The target is tRNA 5-carboxymethoxyuridine methyltransferase.

Target sequence: MTKTDRNFDDISHKFAKNIYGTNKGKIREAIVWQELENILANYPADKPLTILDAGGGQGQIACRLAKLGHEITVCDISEQMLELARKQAEQENLQLNFIHCPIQDLEQFIKTQFDIVICHAVLEWVAEPIQIIQSLKKHLKQDGYLSLMFYNYHGLLFKTVTLGNFGYTQSGLAKRKKKTLSPDYPRDPNHVYQWLNQQNFEIINKTGIRVFHDYLTNKSKAETHFAELLAIEKQYCQTEPYINLARYILVTAKLLNAN

Starting minibinder sequence: MESLREFVRRVARRRLREVSEDDEEGRRLLRAVLRIADRAEGMSDEELMLEVLKAAYEIFDEHAPRPVFRLFSDEPGQAGDVTRILIDLV

A model of the two together, with the target as the first chain:
């Protein structure tokens, strides 16, 4: 192992630079963070908040919030994903709380209600999305904010069809494959909005993540003209009809008082 | 004894025959993994898995590395070694 120690460190550094430096990642980070900042602006600037990152994956957003001094709890059903998040927190000298559980079981582990609940890129993996939303609600203070991002079925369909892949949606239903690698349940945004309203959430805004990027016919322009593309993405991310073309839709919602 | 490269290649080839035709992103990953394994002569196990992770992030973005864990989770042989290497890389 001694001869390869430098190679392992180089590989880890190159991994972080390549993954977080992609055009897709830069667009998502910029726009998601902008919306999180808008949520944070509703609170006193020096008040540490309690924040749940439910299904938080590798913990990038959670760590960034912890750097601001907030108390962060991350839960995920995947021990592998939590281990990735623990490593990132250790690398940045941050202390986060980690809970290995499905979101729907979280109340068995904590009773805490949070100022903000984040649930990004989860709903598309679960068979019972309403149960997830109900669980998130239980852990959110009244007048607290939910940041909910999901994989947009409309964007997937539009991209797939415009690439000429006409038969995929039909033939996939006819074949009994044992497993998929991609998310099982891309979500119809109107269903998500309806579920939120039924759970007494007020939708504050809807934000499309990558409303144009994935449709560029000249893909090299995403790299050579990235600053211009990012500005356009920011300009139109909350504008109909472009929200529905996005790869992900990020909903900012507020939990209404029972009365 | 099966090398990690041989394991990764074998699993990706088998899964490509089995994966849903509707799972375009999954098929794209599996083809990328096969190309990576084919050119991986001389790579360490960590270098091999880094290339697999890079492909997964390009294809799946926010969802990666979940598809990579899903790819190997039920495979006989070196699934545990792959998981440990992936965790150590990040």
């Amino acid at each position: 192992m001694t001869k390869t120690d430098r190679n392992f460190d180089d590989i880890s550094h190159k991994f972080a630079k390549n993954i977080y430096g992609t055009n897709k990642g830069k667009i998502r980070e910029a726009i998601v963070w902008q919306e999180l900042e808008n949520i944070l602006a509703n609170y006193p600037a020096d008040k540490p908040l309690t924040i749940l990152d439910a299904g938080g994956g590798q913990g990038q957003i959670a760590c960034r919030l912890a750097k601001l001094g907030h108390e962060i709890t991350v839960c995920d059903i995947s021990e592998q994903m939590l281990e990735l998040a623990r490593k990132q927190a250790e690398q940045e000298n941050l202390q986060l709380n980690f809970i290995h559980c499905p979101i729907q079981d979280l109340e068995q582990f904590i009773k805490t209600q949070f100022d903000i609940v984040i649930c990004h890129a989860v709903l598309e993996w679960v068979a019972e999305p309403i149960q997830i939303i109900q669980s998130l609600k239980k852990h959110l203070k009244q007048d607290g904010y939910l940041s909910l991002m999901f994989y947009n079925y409309h964007g997937l369909l539009f991209k797939t069809v415009t690439l000429g892949n006409f038969g995929y949606t039909q033939s996939g239903l006819a074949k009994r494959k044992k497993k998929t690698l991609s998310p099982d349940y891309p979500r119809d945004p109107n269903h998500v909005y309806q579920w939120l309203n039924q759970q007494n959430f007020e939708i504050i805004n809807k934000t499309g993540i990558r409303v144009f990027h994935d449709y560029l016919t000249n893909k090299s322009k995403a790299e050579t003209h990235f600053a211009e593309l990012l500005a356009i993405e920011k300009q139109y991310c909350q504008t109909e009809p472009y929200i529905n073309l996005a790869r992900y839709i990020l909903v900012t919602a507020k939990l209404l008082n029972a009365n | 004894m099966e090398s990690l490269r041989e394991f990764v290649r074998r699993v990706a080839r088998r899964r490509l025959r089995e994966v849903s035709e509707d799972d375009e992103e999954g098929r794209r990953l599996l083809r990328a993994v096969l190309r990576i394994a084919d050119r991986a002569e001389g790579m360490s196990d960590e270098e091999l898995m880094l290339e697999v992770l890079k492909a997964a992030y390009e294809i799946f973005d926010e969802h990666a590395p979940r598809p990579v864990f899903r790819l190997f989770s039920d495979e006989p042989g070196q699934a545990g070694d792959v998981t440990r290497i992936l965790i150590d890389l990040v």

Every structure and every statement about binding here comes from a prediction, not a measurement.

The first mutant has leucine in place of binder Arg70 and methionine in place of Leu89. Arg70 touches target Trp125 and Leu181, hydrogen-bonds to the Thr180 and Ser182 backbone and pairs with Asp184, while Leu89 meets target Ile11 and Ser12. The pair is predicted to be neutral and is not kept. Met89 preserves its contacts, but Leu70 retains only Trp125, suggesting that the arginine's polar network is dispensable.

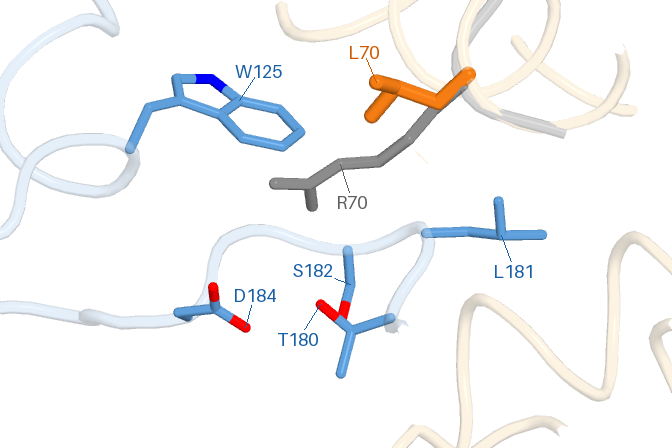
Leucine (orange) in place of Arg70 (gray), with target Trp125, Thr180, Leu181, Ser182 and Asp184 (blue). Dashes in these pictures mark polar contacts in a single prediction; the description keeps to bonds found in a majority of the models.

Next come aspartate in place of Glu58, whose backbone bonds to target Lys24, and leucine in place of Pro65, which rests on target Met81 and Leu84. This mutant ranks better and becomes the best design so far. Asp58 keeps the bond and Leu65 lies against Met81. Removing a helical proline may help, though neither mutation is tested alone.

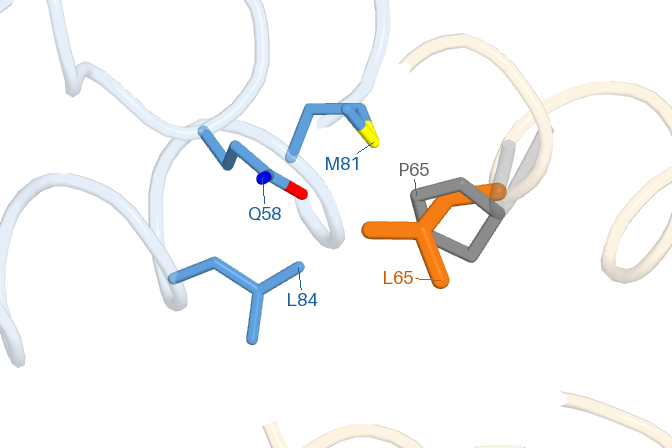
Leucine in place of Pro65, with target Gln58, Met81 and Leu84.

Valine in place of Pro67 alters a residue of the same helix that now touches target Trp125. The mutant scores far above the best design so far and is carried forward. Val67 contacts target Leu181, and binder residues 60 and 62 gain backbone hydrogen bonds with target Tyr248. Valine plausibly suits the nonpolar leucine while letting the preceding loop settle.

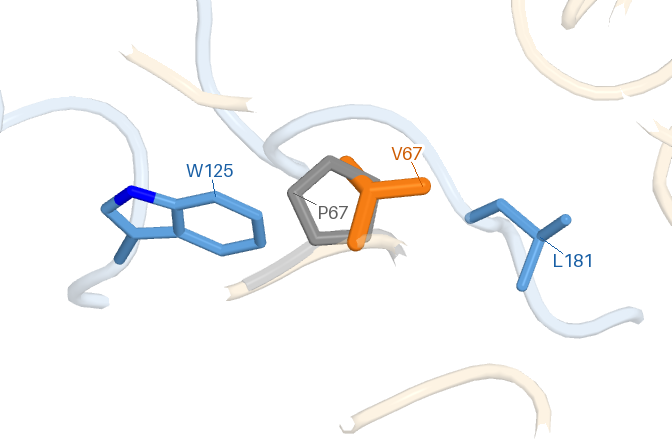
Valine in place of Pro67, with target Trp125 and Leu181.

Glutamine in place of Glu18 is paired with arginine in place of His63. Glu18 grazes target Lys178 and Lys179, whereas His63 hydrogen-bonds to target Glu124 amid Trp125, Tyr151, Pro183 and Tyr248. The combination is computed to be unfavorable and is dropped. Arg63 loses Glu124 and Tyr248, and salt bridges from binder Glu25 and Asp61 to target Arg247 and Arg28 disappear. A long cationic side chain may disturb its neighbors here.

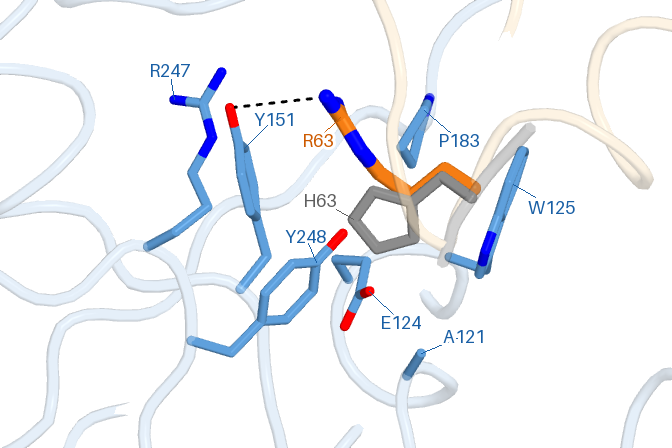
Arginine in place of His63, with target Glu124, Trp125, Tyr151, Pro183 and Tyr248.

Another mutant puts phenylalanine in place of Leu65, now against target Gln58, Met81 and Leu84, and glutamate in place of Leu89, now only brushing the target around Ile11. It is predicted to be harmless but is not adopted. Phe65 additionally reaches target Phe15 and Glu89 rests on Ile11, so extra contact here seems to bring little.

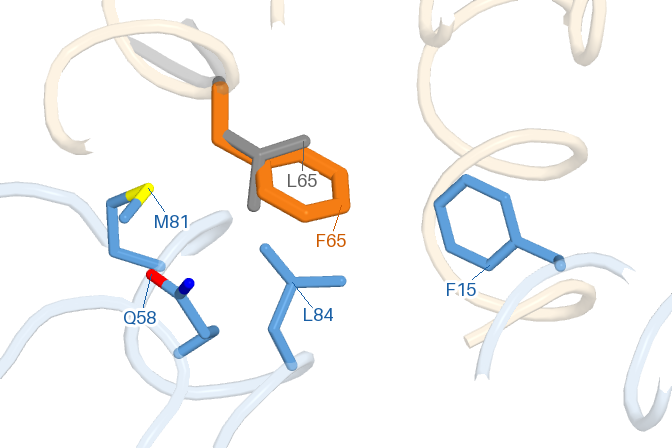
Phenylalanine in place of Leu65, with target Phe15, Gln58, Met81 and Leu84.

Arginine in place of Ile59 accompanies lysine in place of Ile87. Ile59 skims target Lys24 and Arg247, and Ile87 contacts target Glu83, Leu84 and Lys87. The mutant ranks worse and is discarded. The new lysine keeps those contacts, but Arg59 finds no lasting partner, and binder Asp61 trades its salt bridge with target Arg28 for one with Lys24. Added positive charge near basic target residues may be responsible.

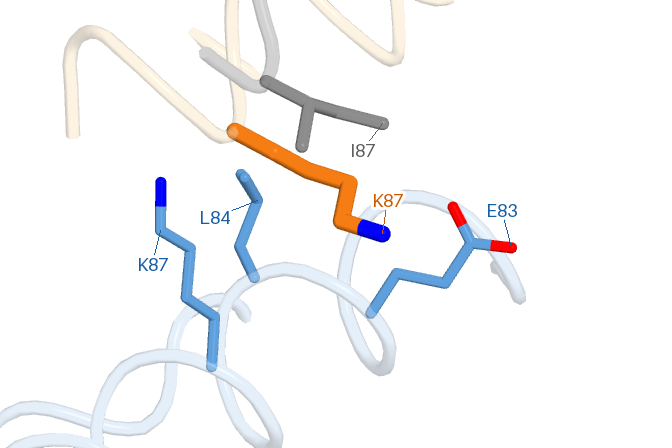
Lysine in place of binder Ile87, with target Glu83, Leu84 and Lys87.

Glycine in place of Leu53 and histidine in place of Tyr57 change one helix face, where Leu53 covers target Phe15 and Tyr57 touches target Ile19 and hydrogen-bonds to Gln58. Together they are predicted to be deleterious, and neither is retained. Gly53 leaves Phe15, while His57 meets target Ile19 and Thr22 without the bond. Lost nonpolar bulk and glycine's poor helix propensity are plausible causes.

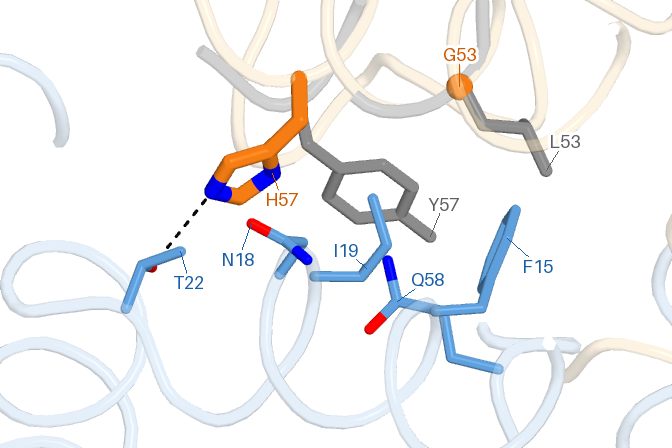
Histidine in place of Tyr57 and glycine in place of Leu53, with target Phe15, Ile19, Thr22 and Gln58.

Alanine in place of Phe60 is tested with histidine in place of Asp74. Phe60 lies on target Ser182 and makes a backbone bond with Tyr248, and Asp74 pairs with target Lys179. The ranking hardly moves, and the best design so far stands. Ala60 scarcely reaches Tyr248 and His74 has no stable contact, but binder Asp61 gains a hydrogen bond to Tyr248, which may compensate.

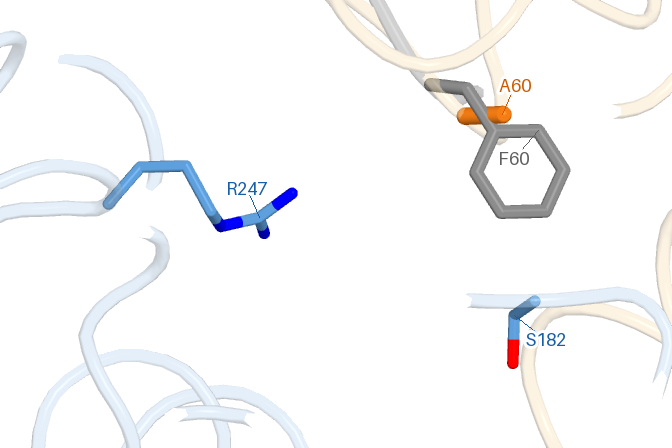
Alanine in place of Phe60, with target Ser182 and Arg247.

Glutamate in place of Arg14 reverses a binder charge that has no persistent target partner. The mutation is predicted to be neutral and is left out. Glu14 is equally unengaged, which probably explains the indifference.

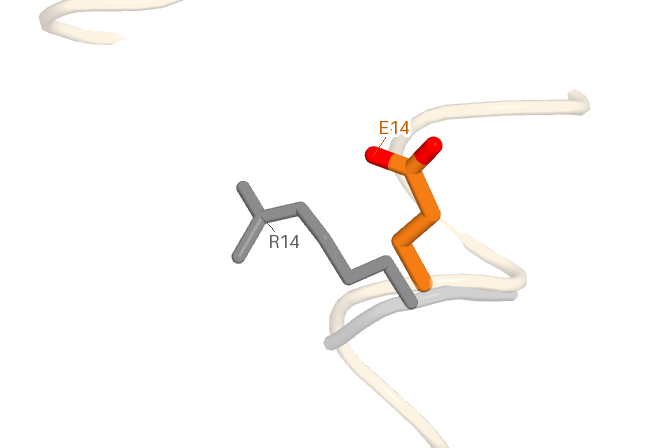
Glutamate in place of Arg14, with no target residue near enough to draw.

The next mutant carries threonine in place of Asp22, which touches target Tyr168, and aspartate in place of Leu65, which touches target Gln58, Met81 and Leu84. It scores level with the best design so far and is set aside. Thr22 keeps Tyr168, and Asp65 hydrogen-bonds to Gln58 while staying against Met81 and Leu84. Position 65 apparently need not be hydrophobic.

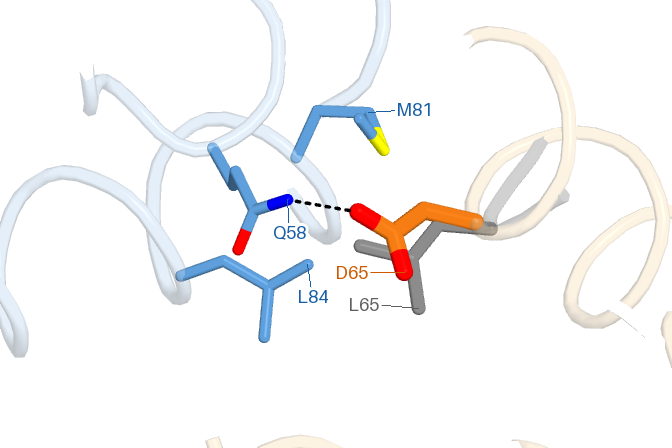
Aspartate in place of Leu65, with target Gln58, Met81 and Leu84.

Arginine in place of Glu18 and asparagine in place of Glu24 alter marginal contacts, the former with target Lys178 and Lys179 and the latter with Asn165. The computed effect is negligible, and neither is kept. Asn24 hydrogen-bonds to Asn165, while Arg18 brings like charge near Lys179. These effects may cancel, or both may be small.

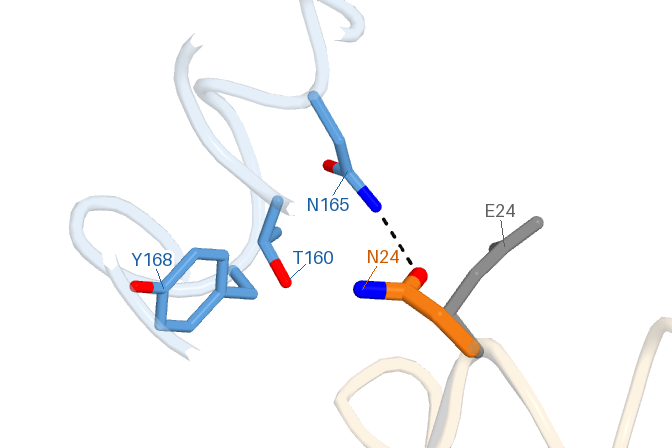
Asparagine in place of Glu24, with target Thr160, Asn165 and Tyr168.

Aspartate in place of Glu25 comes with proline in place of His63. Glu25 bonds to target Tyr151 and Arg247, and His63 occupies the target pocket around Glu124 and Trp125. The pair is predicted to be harmless, though it is not carried forward. Asp25 retains only the Arg247 salt bridge, and Pro63 touches only target Pro183. Losing the histidine's contacts is therefore unlikely to explain, by itself, why the Arg63 mutant ranks worse.

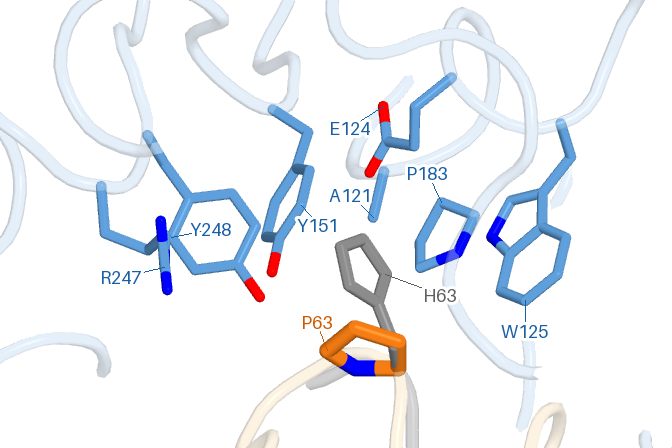
Proline in place of His63, with target Glu124, Trp125, Tyr151, Pro183 and Tyr248.

Phenylalanine in place of Leu71 enlarges a side chain resting on target Leu181. The mutant ranks about the same, so leucine stays. The ring meets the same residue, suggesting that leucine already supplies enough nonpolar surface.

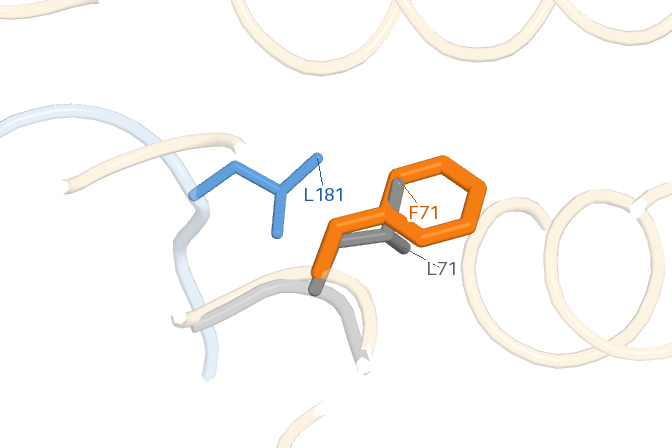
Phenylalanine in place of Leu71, with target Leu181.

Arginine in place of Lys54 is combined with lysine in place of Glu62. Lys54 lightly touches target Asn18, while Glu62 forms a salt bridge with target Arg28 and contacts Tyr248. This mutant is computed to be favorable and becomes the best design so far. Arg54 only grazes target Ile19. Lys62 keeps Tyr248 and adds target Ala121, but sits beside the like-charged Arg28. The contacts do not clearly explain the gain, and neither mutation can be credited alone.

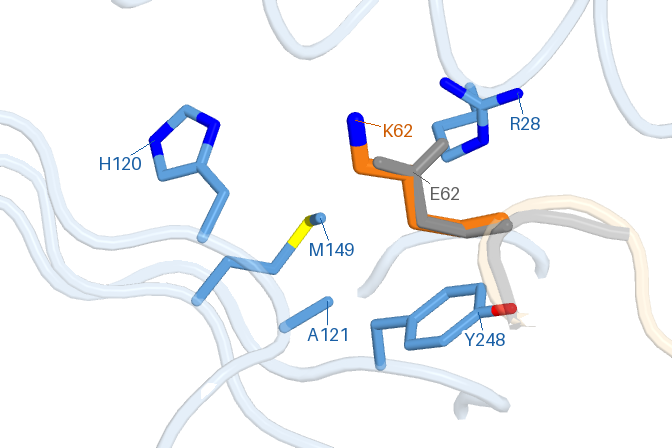
Lysine in place of Glu62, with target Arg28, His120, Ala121, Met149 and Tyr248.

Lysine in place of Glu51, which has no regular target contact, is paired with threonine in place of Asp88, whose backbone bonds to target Lys87. The result is predicted to be neutral, and neither is adopted. Lys51 remains unengaged and Thr88 keeps the bond, as expected for a main-chain interaction.

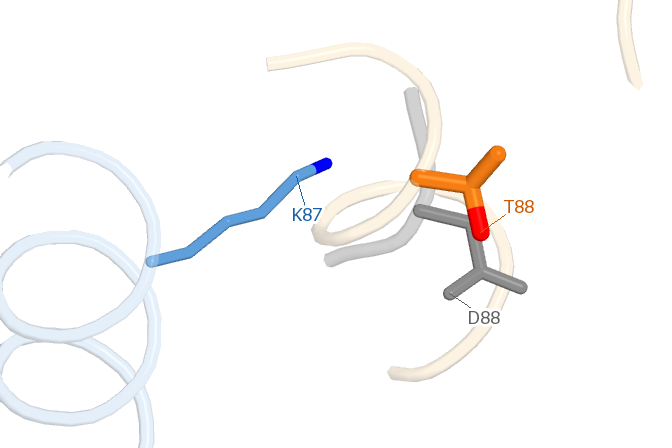
Threonine in place of Asp88, with target Lys87.

The best design overall carries Arg54, Asp58, Lys62, Leu65 and Val67. It ranks far better than the start, and its interface is predicted with confidence.

Final sequence: MESLREFVRRVARRRLREVSEDDEEGRRLLRAVLRIADRAEGMSDEELMLEVLRAAYDIFDKHALRVVFRLFSDEPGQAGDVTRILIDLV

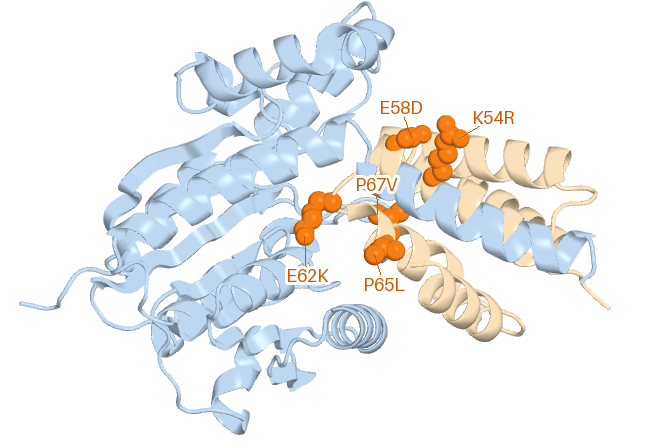
The final complex, with the target pale blue, the binder pale orange and side chains that differ from the start as orange spheres.

The predictions favor a binder whose residues 57 to 71 form the core of the interface. The clearest preference is valine rather than proline at 67, against target Leu181. Leucine at 65 with aspartate at 58 is also favored, although 65 accepts aromatic and acidic side chains too, and so is arginine at 54 with lysine at 62. The paired mutants suggest keeping large side chains at 53 and 57, facing target Phe15 and Ile19, and isoleucines at 59 and 87. They also point to an acid at 61, whose salt bridge with target Arg28 is lost in two unfavorable mutants. Binder Asp23 and Arg66 make polar contacts with target Ser182 and Asp76, respectively, but are untested, whereas the side chains at 60, 63 and 70 can be reduced without predicted cost in the pairs tried. The predictions disfavor arginine at 63 with glutamine at 18, positive charges at both 59 and 87, and glycine at 53 with histidine at 57.